Shaping a nanobody against a BLUF domain surface

A protein surface that mixes charges with exposed nonpolar groups sets a binder a double task: it must cover the nonpolar groups while leaving each charge with water or a partner. The site considered here, on a BLUF domain-containing protein from Gammaproteobacteria, is of this kind, with methionine, tyrosine and tryptophan lying among acidic residues and arginines. All structures and binding outcomes described below are computed, not measured.

The target sequence is MPLRAVAYASEATSGLSMDHVDDLARAAARFNFEAGVTGVLLYDGLRFLQYIEGPEDSINVVYSRILSARSHCEVIELGRGRVSGRFFPYWSMRLLWVDDSEIRSVARSNWDGLSRGGALRQLSLVVAPHLG

The starting nanobody is QVQLVESGGGLVQAGGSLRLSCAASGIAVSLFSMAWYRQDPGKQRALVARISKSGDITYDDSVKGRFTISRDNAKNTVHLQMNSLKPEDTAVYYCNALLVSKRLEYWGQGTQVTVSS

In silico complex, binder last:
Amino acid sequence: MPLRAVAYASEATSGLSMDHVDDLARAAARFNFEAGVTGVLLYDGLRFLQYIEGPEDSINVVYSRILSARSHCEVIELGRGRVSGRFFPYWSMRLLWVDDSEIRSVARSNWDGLSRGGALRQLSLVVAPHLG
Amino acid sequence: QVQLVESGGGLVQAGGSLRLSCAASGIAVSLFSMAWYRQDPGKQRALVARISKSGDITYDDSVKGRFTISRDNAKNTVHLQMNSLKPEDTAVYYCNALLVSKRLEYWGQGTQVTVSS
Repeated sequence: MPLRAVAYASEATSGLSMDHVDDLARAAARFNFEAGVTGVLLYDGLRFLQYIEGPEDSINVVYSRILSARSHCEVIELGRGRVSGRFFPYWSMRLLWVDDSEIRSVARSNWDGLSRGGALRQLSLVVAPHLG
Repeated sequence: QVQLVESGGGLVQAGGSLRLSCAASGIAVSLFSMAWYRQDPGKQRALVARISKSGDITYDDSVKGRFTISRDNAKNTVHLQMNSLKPEDTAVYYCNALLVSKRLEYWGQGTQVTVSS
């Protein structure tokens, strides 16, 4: 079954509390679970970076909801395309609380072709220490 | 105990300037994302300026070019230089410290800024 992925970075809405971010992530996890979408969401208090993967129709639906969400603005798509397998198959949406330097390092990585040696490798390096 | 203490607020005529200071104890400002928020009566707090742990700075559009946030790691303080003040800048201003990776957030008690026309 062909899989698609998309990654983006965005600016969080002013006044968004940590409790609100937790609530958004739980709602996203429930929706993504039903859609067969897996991924990770990074938050540094100012910016989001999200990577999602799944069936094409599901990715289209989930990404459309993301683009219309009021929790952020200034959405910049980092990359989109086919992937040969899930990179984060364990979570419908894993929220990670990260430093601003960690989001910047992932956002500035090479997202071309969604290669496993580019930005997805950098994302994995950021994700691993937070899984403790 | 973590404490953020704001000072430098007061009454000023439109066009004037104020410098707000936030003195921190119990944390090092160099390790936190530091911000100034404002609160109008009956409204929620809104971001005015933020300086991240790495030094990246963000301003609300309404204050860009007029306000400057800065951090003094040696004195463990954060400042908001407020120039070309307008009556609509009247609010209570709060210092905020955020280290989201540890889910820590601290607030000061606020300082009143009043700009007369």

Residues are numbered sequentially along each chain, not by an antibody scheme. At the outset, the binder's CDR2 loop makes polar contacts with target D99, D100 and R104, while its CDR3 loop lies across target M18, Y43 and W97. Every swap is in the binder, and each candidate is built from, and compared with, the best design so far.

The first candidate carries K53R, at a CDR2 lysine that forms a salt bridge with target D99. It scores below the starting design and is set aside. No reliable binding pose emerges. Since the charge is conserved, the broader guanidinium group may simply fit less well than the lysine amine.

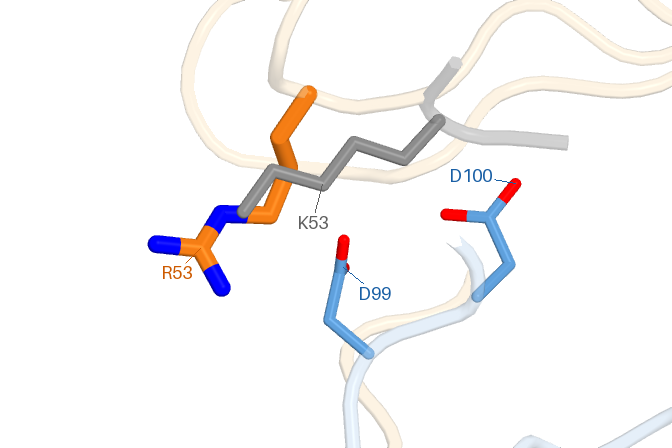
K53R beside target D99 and D100, with the old side chain in gray, the new one in orange and target residues in blue. Here and below, any dashes link polar atoms that lie close in one sampled model; only those that persist from model to model count as bonds in the text.

S101K replaces a CDR3 serine that rests on target V98 and hydrogen-bonds to target D99. Predicted affinity is higher, and the swap is kept. The lysine packs against both residues and forms salt bridges with target D99 and E102. A long, cationic side chain probably suits this acidic patch well enough to offset the loss of a backbone hydrogen bond between binder S54 and target D100.

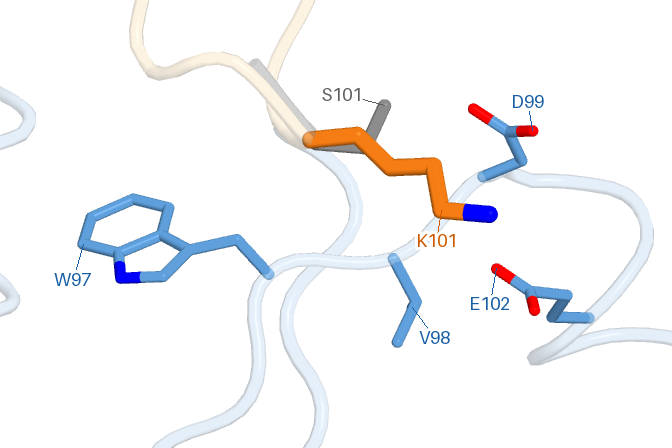
S101K with target W97, V98, D99 and E102.

The next candidate combines S52N, D56G and V100K. Binder S52 hydrogen-bonds to target D100, binder D56 pairs with target R104, and binder V100 packs against target Y43, D44 and W97. The result is a far poorer predicted binder, with no dependable pose. Placing a charge against aromatic residues could be costly, but so could disturbing the CDR2 contacts.

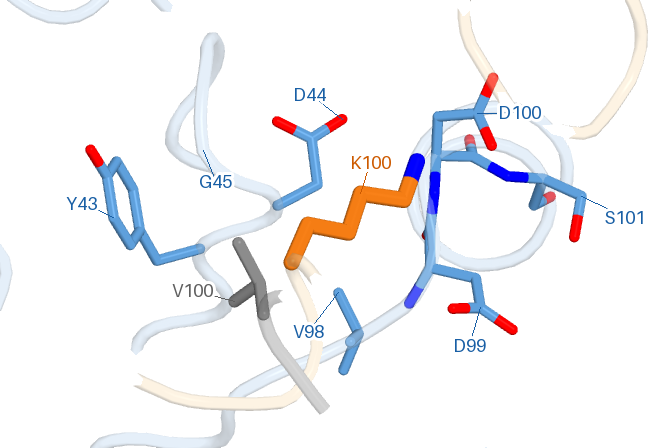
V100K laid onto the earlier design's pose, near target Y43, D44, G45 and V98.

L99F, L104D and E105M alter CDR3 residues at the margin of the interface: the first grazes target D99, and the others graze target M18. This candidate scores far below the best design so far. It cannot be placed with confidence, and such light original contacts do not explain so large a loss.

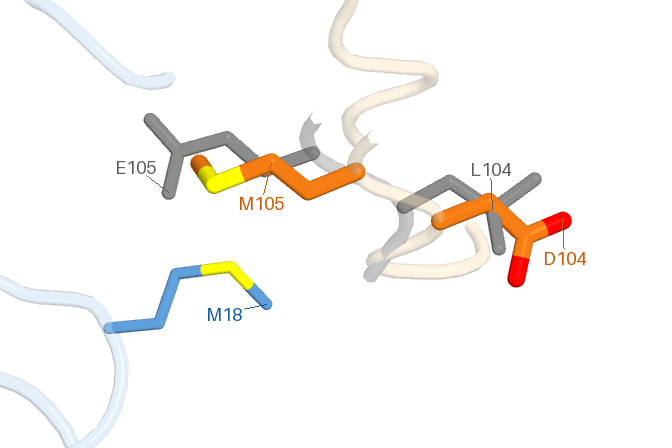
E105M and L104D near target M18.

D56N, L99E and K101S together affect the salt bridge to target R104, a faint contact with target D99, and the lysine's bridges to target D99 and E102. Predicted affinity is much lower. Binder N56 lies against target R104, binder E99 finds no steady partner, and the restored serine only brushes target W97. Binder V100 also loses contact with target Y43. Giving up the lysine probably contributes, and a new carboxylate near an acidic surface may add to the cost.

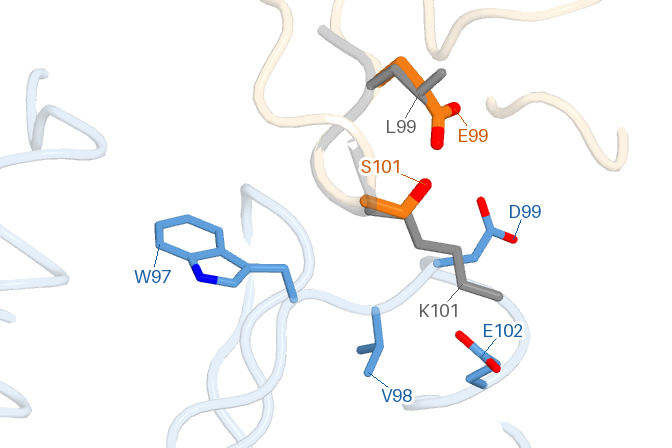
K101S and L99E with target W97, V98, D99 and E102.

In the candidate carrying D56R, V100Y and R103M, the outgoing aspartate pairs with target R104, the valine sits on target Y43, D44 and W97, and the arginine also leans on that tryptophan. It underperforms heavily in silico and yields no trustworthy pose. Repulsion between the new arginine and target R104 is one possible cause, and crowding by the tyrosine is another.

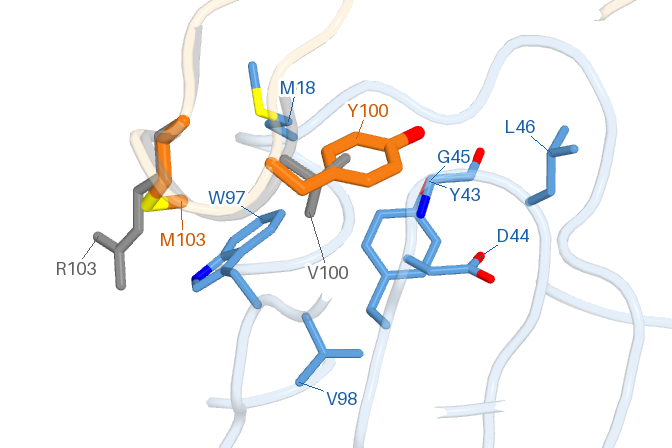
V100Y and R103M laid onto the earlier design's pose, with target M18, Y43, D44 and W97.

S54T adds a methyl group to a serine that hydrogen-bonds to target D100, while L104I and E105N change residues that skim target M18. The combination scores far below the best design so far. Its pose is uncertain, so contacts cannot show which swap is responsible.

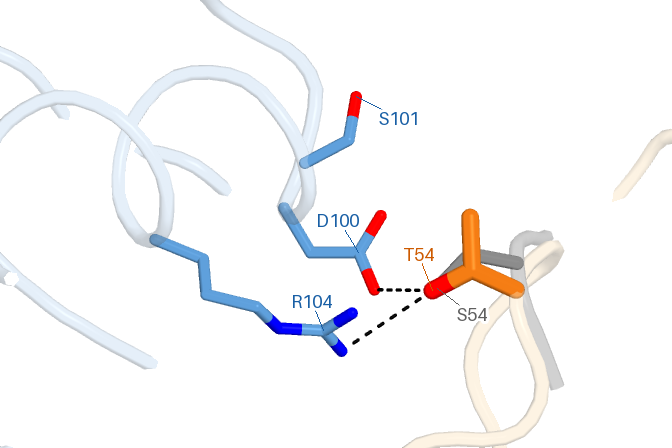
S54T beside target D100, S101 and R104.

D56N, K101Y and R103Y remove charges from side chains that meet, respectively, target R104, the target's V98, D99 and E102, and target W97. Predicted affinity is far lower, and no reliable pose is found. Tyrosine cannot reproduce the salt bridges of binder K101, which plausibly accounts for part of the loss.

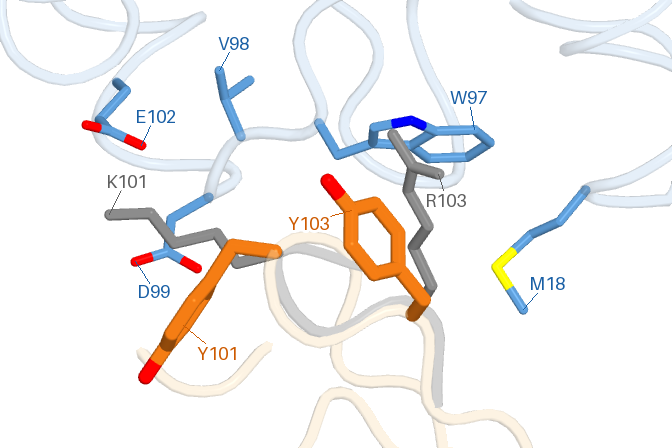
R103Y and K101Y laid onto the earlier design's pose, with target M18, W97, D99 and E102.

Another candidate joins S33A, D56N and V100I. Binder S33, in CDR1, has no steady target contact. Binder D56 pairs with target R104 but lies near the like charge of target D100, and binder V100 rests on target Y43, D44 and W97. This is a better predicted binder, and all three swaps are carried forward. The alanine still has no steady partner, the asparagine packs against target R104, and the isoleucine keeps the valine's neighbours. Relief of charge repulsion and slightly fuller nonpolar packing are both plausible, although neither is isolated, and D56N also appears in earlier losing combinations.

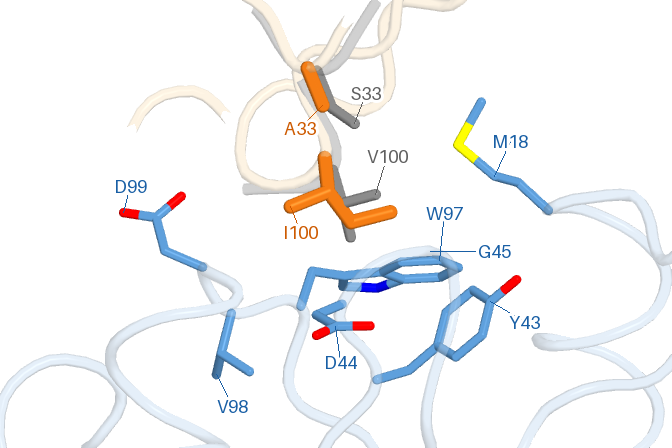
V100I and S33A, with target M18, Y43, D44 and W97 among the residues drawn.

R50L, S54K and R103F come next. Binder R50 lightly touches target G45 and L46, and binder S54 hydrogen-bonds to target D100 and R104. Binder R103 now lies against target M18 and W97 and forms a salt bridge with target D22. The candidate underperforms by a wide margin in silico and has no credible pose. Losing the serine hydroxyl and the arginine's salt bridge may both matter.

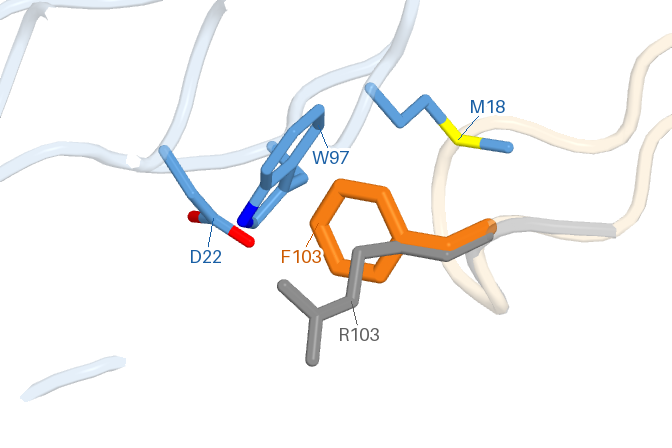
R103F laid onto the earlier design's pose, with target M18, D22 and W97.

R50N, K53Y and I100M replace the arginine grazing target G45 and L46, the lysine paired with target D99, and the isoleucine on target Y43, D44 and W97. Predicted affinity is much lower. The asparagine settles on target L46 and the methionine extends its reach to target M18 and V98, but the tyrosine only brushes target D99 and D100. Wider packing does not ensure a gain, and the missing salt bridge is a likely contributor to the loss.

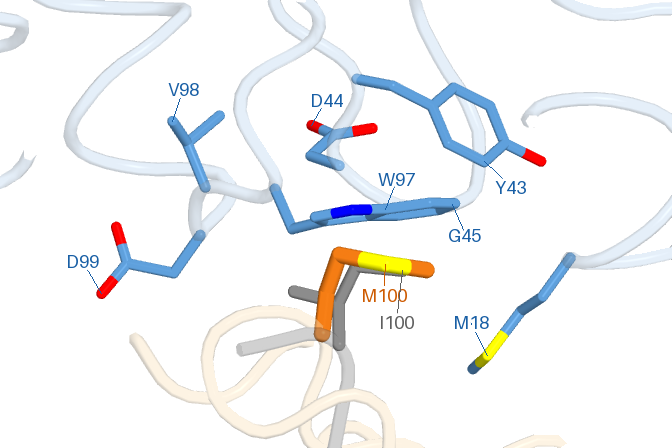
I100M among target M18, Y43, D44, W97 and V98.

R103Y, made alone, changes the arginine that packs against target M18 and W97 and pairs with target D22. It scores far below the best design so far, with no dependable pose. The loss can here be assigned to one position. Arginine probably suits it by offering both a long packing surface and a terminal positive charge, whereas tyrosine is neutral and more rigid.

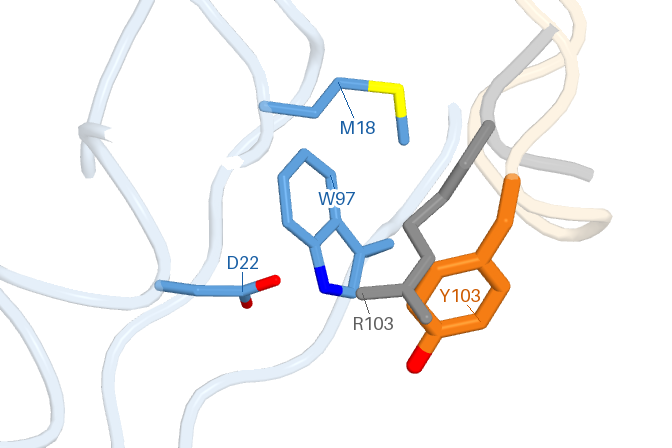
R103Y beside target M18, D22 and W97.

G55D puts a carboxylate on a CDR2 glycine that makes no steady contact with the target. Predicted affinity is essentially unchanged, and the glycine stays. The aspartate likewise finds no partner, which may be why its charge is tolerated.

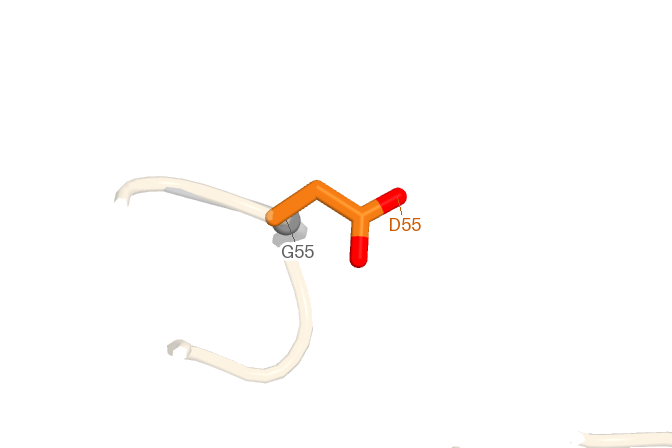
G55D, with no target residue close enough to be drawn.

S52R, I100H and R103W change the serine bonded to target D100, the isoleucine on target Y43, D44 and W97, and the arginine spanning target M18, D22 and W97. The candidate is a much poorer predicted binder, and its placement is unresolved. The loss agrees with the earlier aromatic swap at binder position 103, though the other swaps may also contribute.

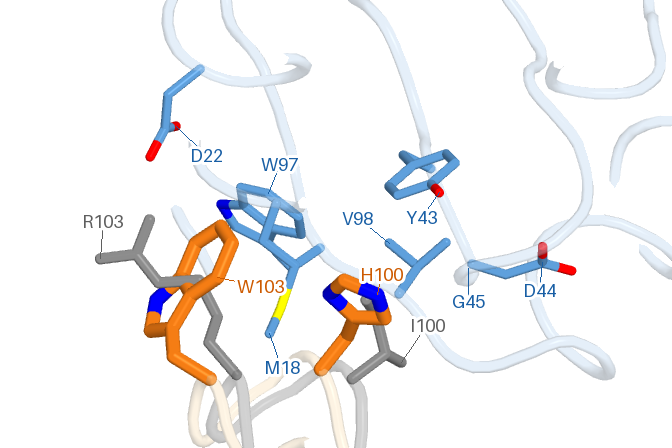
I100H and R103W laid onto the earlier design's pose, with target M18, D22, Y43 and W97.

Of the residues changed by A28T, R50N and I57L, only the arginine regularly meets the target, lightly, at its G45 and L46. This candidate outperforms the best design so far in silico and takes its place. Binder N50 packs against target L46, and the binder's framework residue L47 gains a backbone hydrogen bond to target S14. Binder T28 and L57 make no steady contact. A shorter side chain at position 50 may let this edge seat more closely, but R50N is not isolated, and it also belongs to the losing combination with K53Y and I100M.

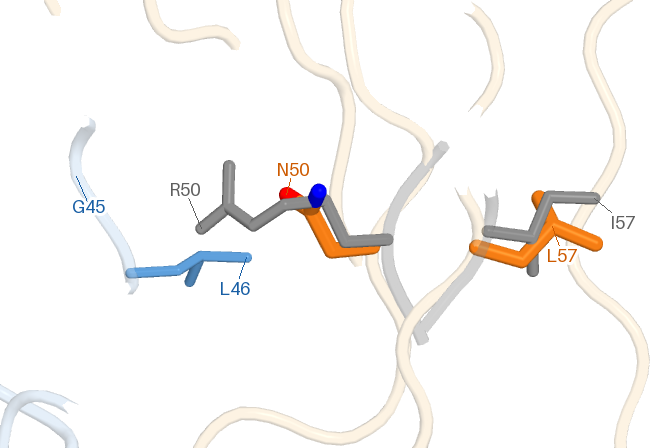
R50N and I57L with target G45 and L46.

T58I replaces a CDR2 threonine in glancing contact with target L46 and R47. Predicted affinity is lower, so the threonine is retained. The isoleucine touches the same residues just as lightly, leaving the decline unexplained by contacts.

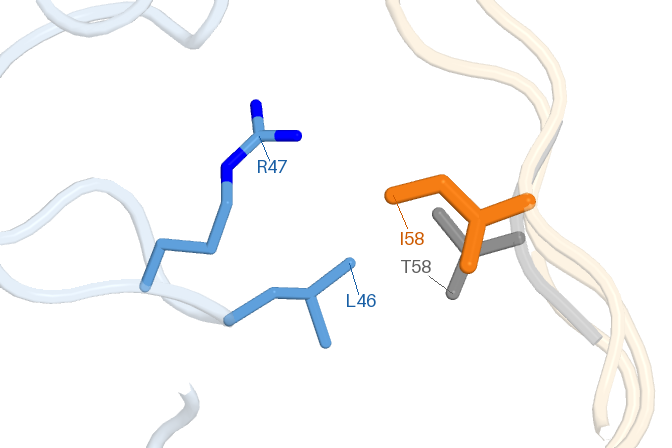
T58I beside target L46 and R47.

N50I, S54H and L98V alter the asparagine on target L46, the serine bonded to target D100 and R104, and a CDR3 leucine on target M18. The candidate scores below the best design so far. The isoleucine still meets target L46, the histidine trades the serine's hydrogen bonds for packing against target S101, and the valine scarcely reaches target M18. Binder N56 gains a hydrogen bond to target D100, but binder S52 stops packing there, and binder K53 and K101 lose their salt bridges to target D99. The bulkier histidine may be displacing this polar network.

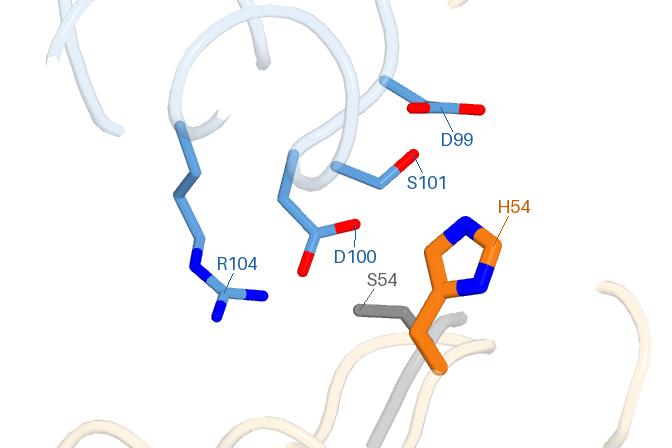
S54H with target D99, D100, S101 and R104.

The best design overall therefore carries A28T, S33A, R50N, D56N, I57L, V100I and S101K. Its predicted affinity is far higher than that of the starting nanobody, and its interface is modelled with moderate confidence.

Its sequence is QVQLVESGGGLVQAGGSLRLSCAASGITVSLFAMAWYRQDPGKQRALVANISKSGNLTYDDSVKGRFTISRDNAKNTVHLQMNSLKPEDTAVYYCNALLIKKRLEYWGQGTQVTVSS

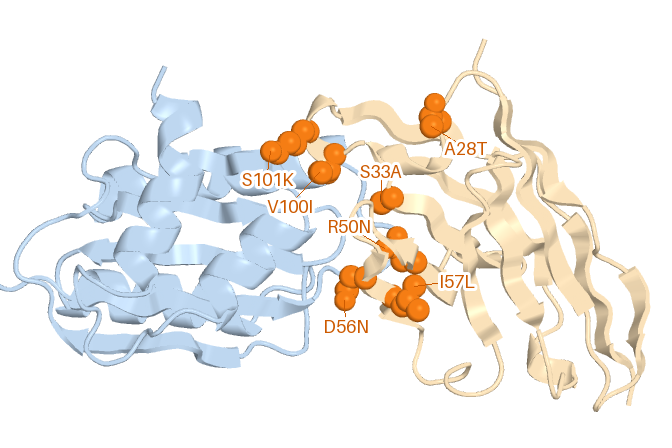
The whole final complex, with the target in pale blue, the binder in pale orange and the side chains that differ from the start as orange spheres.

The predictions favor a binder that places positive charges around a compact nonpolar contact. Single swaps give the firmest evidence: lysine over serine at binder position 101, facing target D99 and E102; lysine over arginine at 53, facing target D99; and arginine over tyrosine at 103, spanning target M18, W97 and D22. The nonpolar contact comes from isoleucine or valine at binder position 100, on target Y43, D44 and W97, with leucine at binder position 98 covering target M18.

In CDR2, the favored design has small hydroxyl side chains at 52 and 54 for hydrogen bonding to target D100, and neutral asparagines at 50 and 56 against target L46 and R104. These preferences, like those at binder positions 98 and 100, rest on combined swaps and are less certain. The predictions argue against aromatic replacements for the binder's K53, K101 and R103, larger residues at 52 and 54, charged or aromatic residues at 100, and isoleucine at 58. They also suggest caution at binder positions 99, 104 and 105, where contacts are faint but every candidate with a swap is a far poorer predicted binder.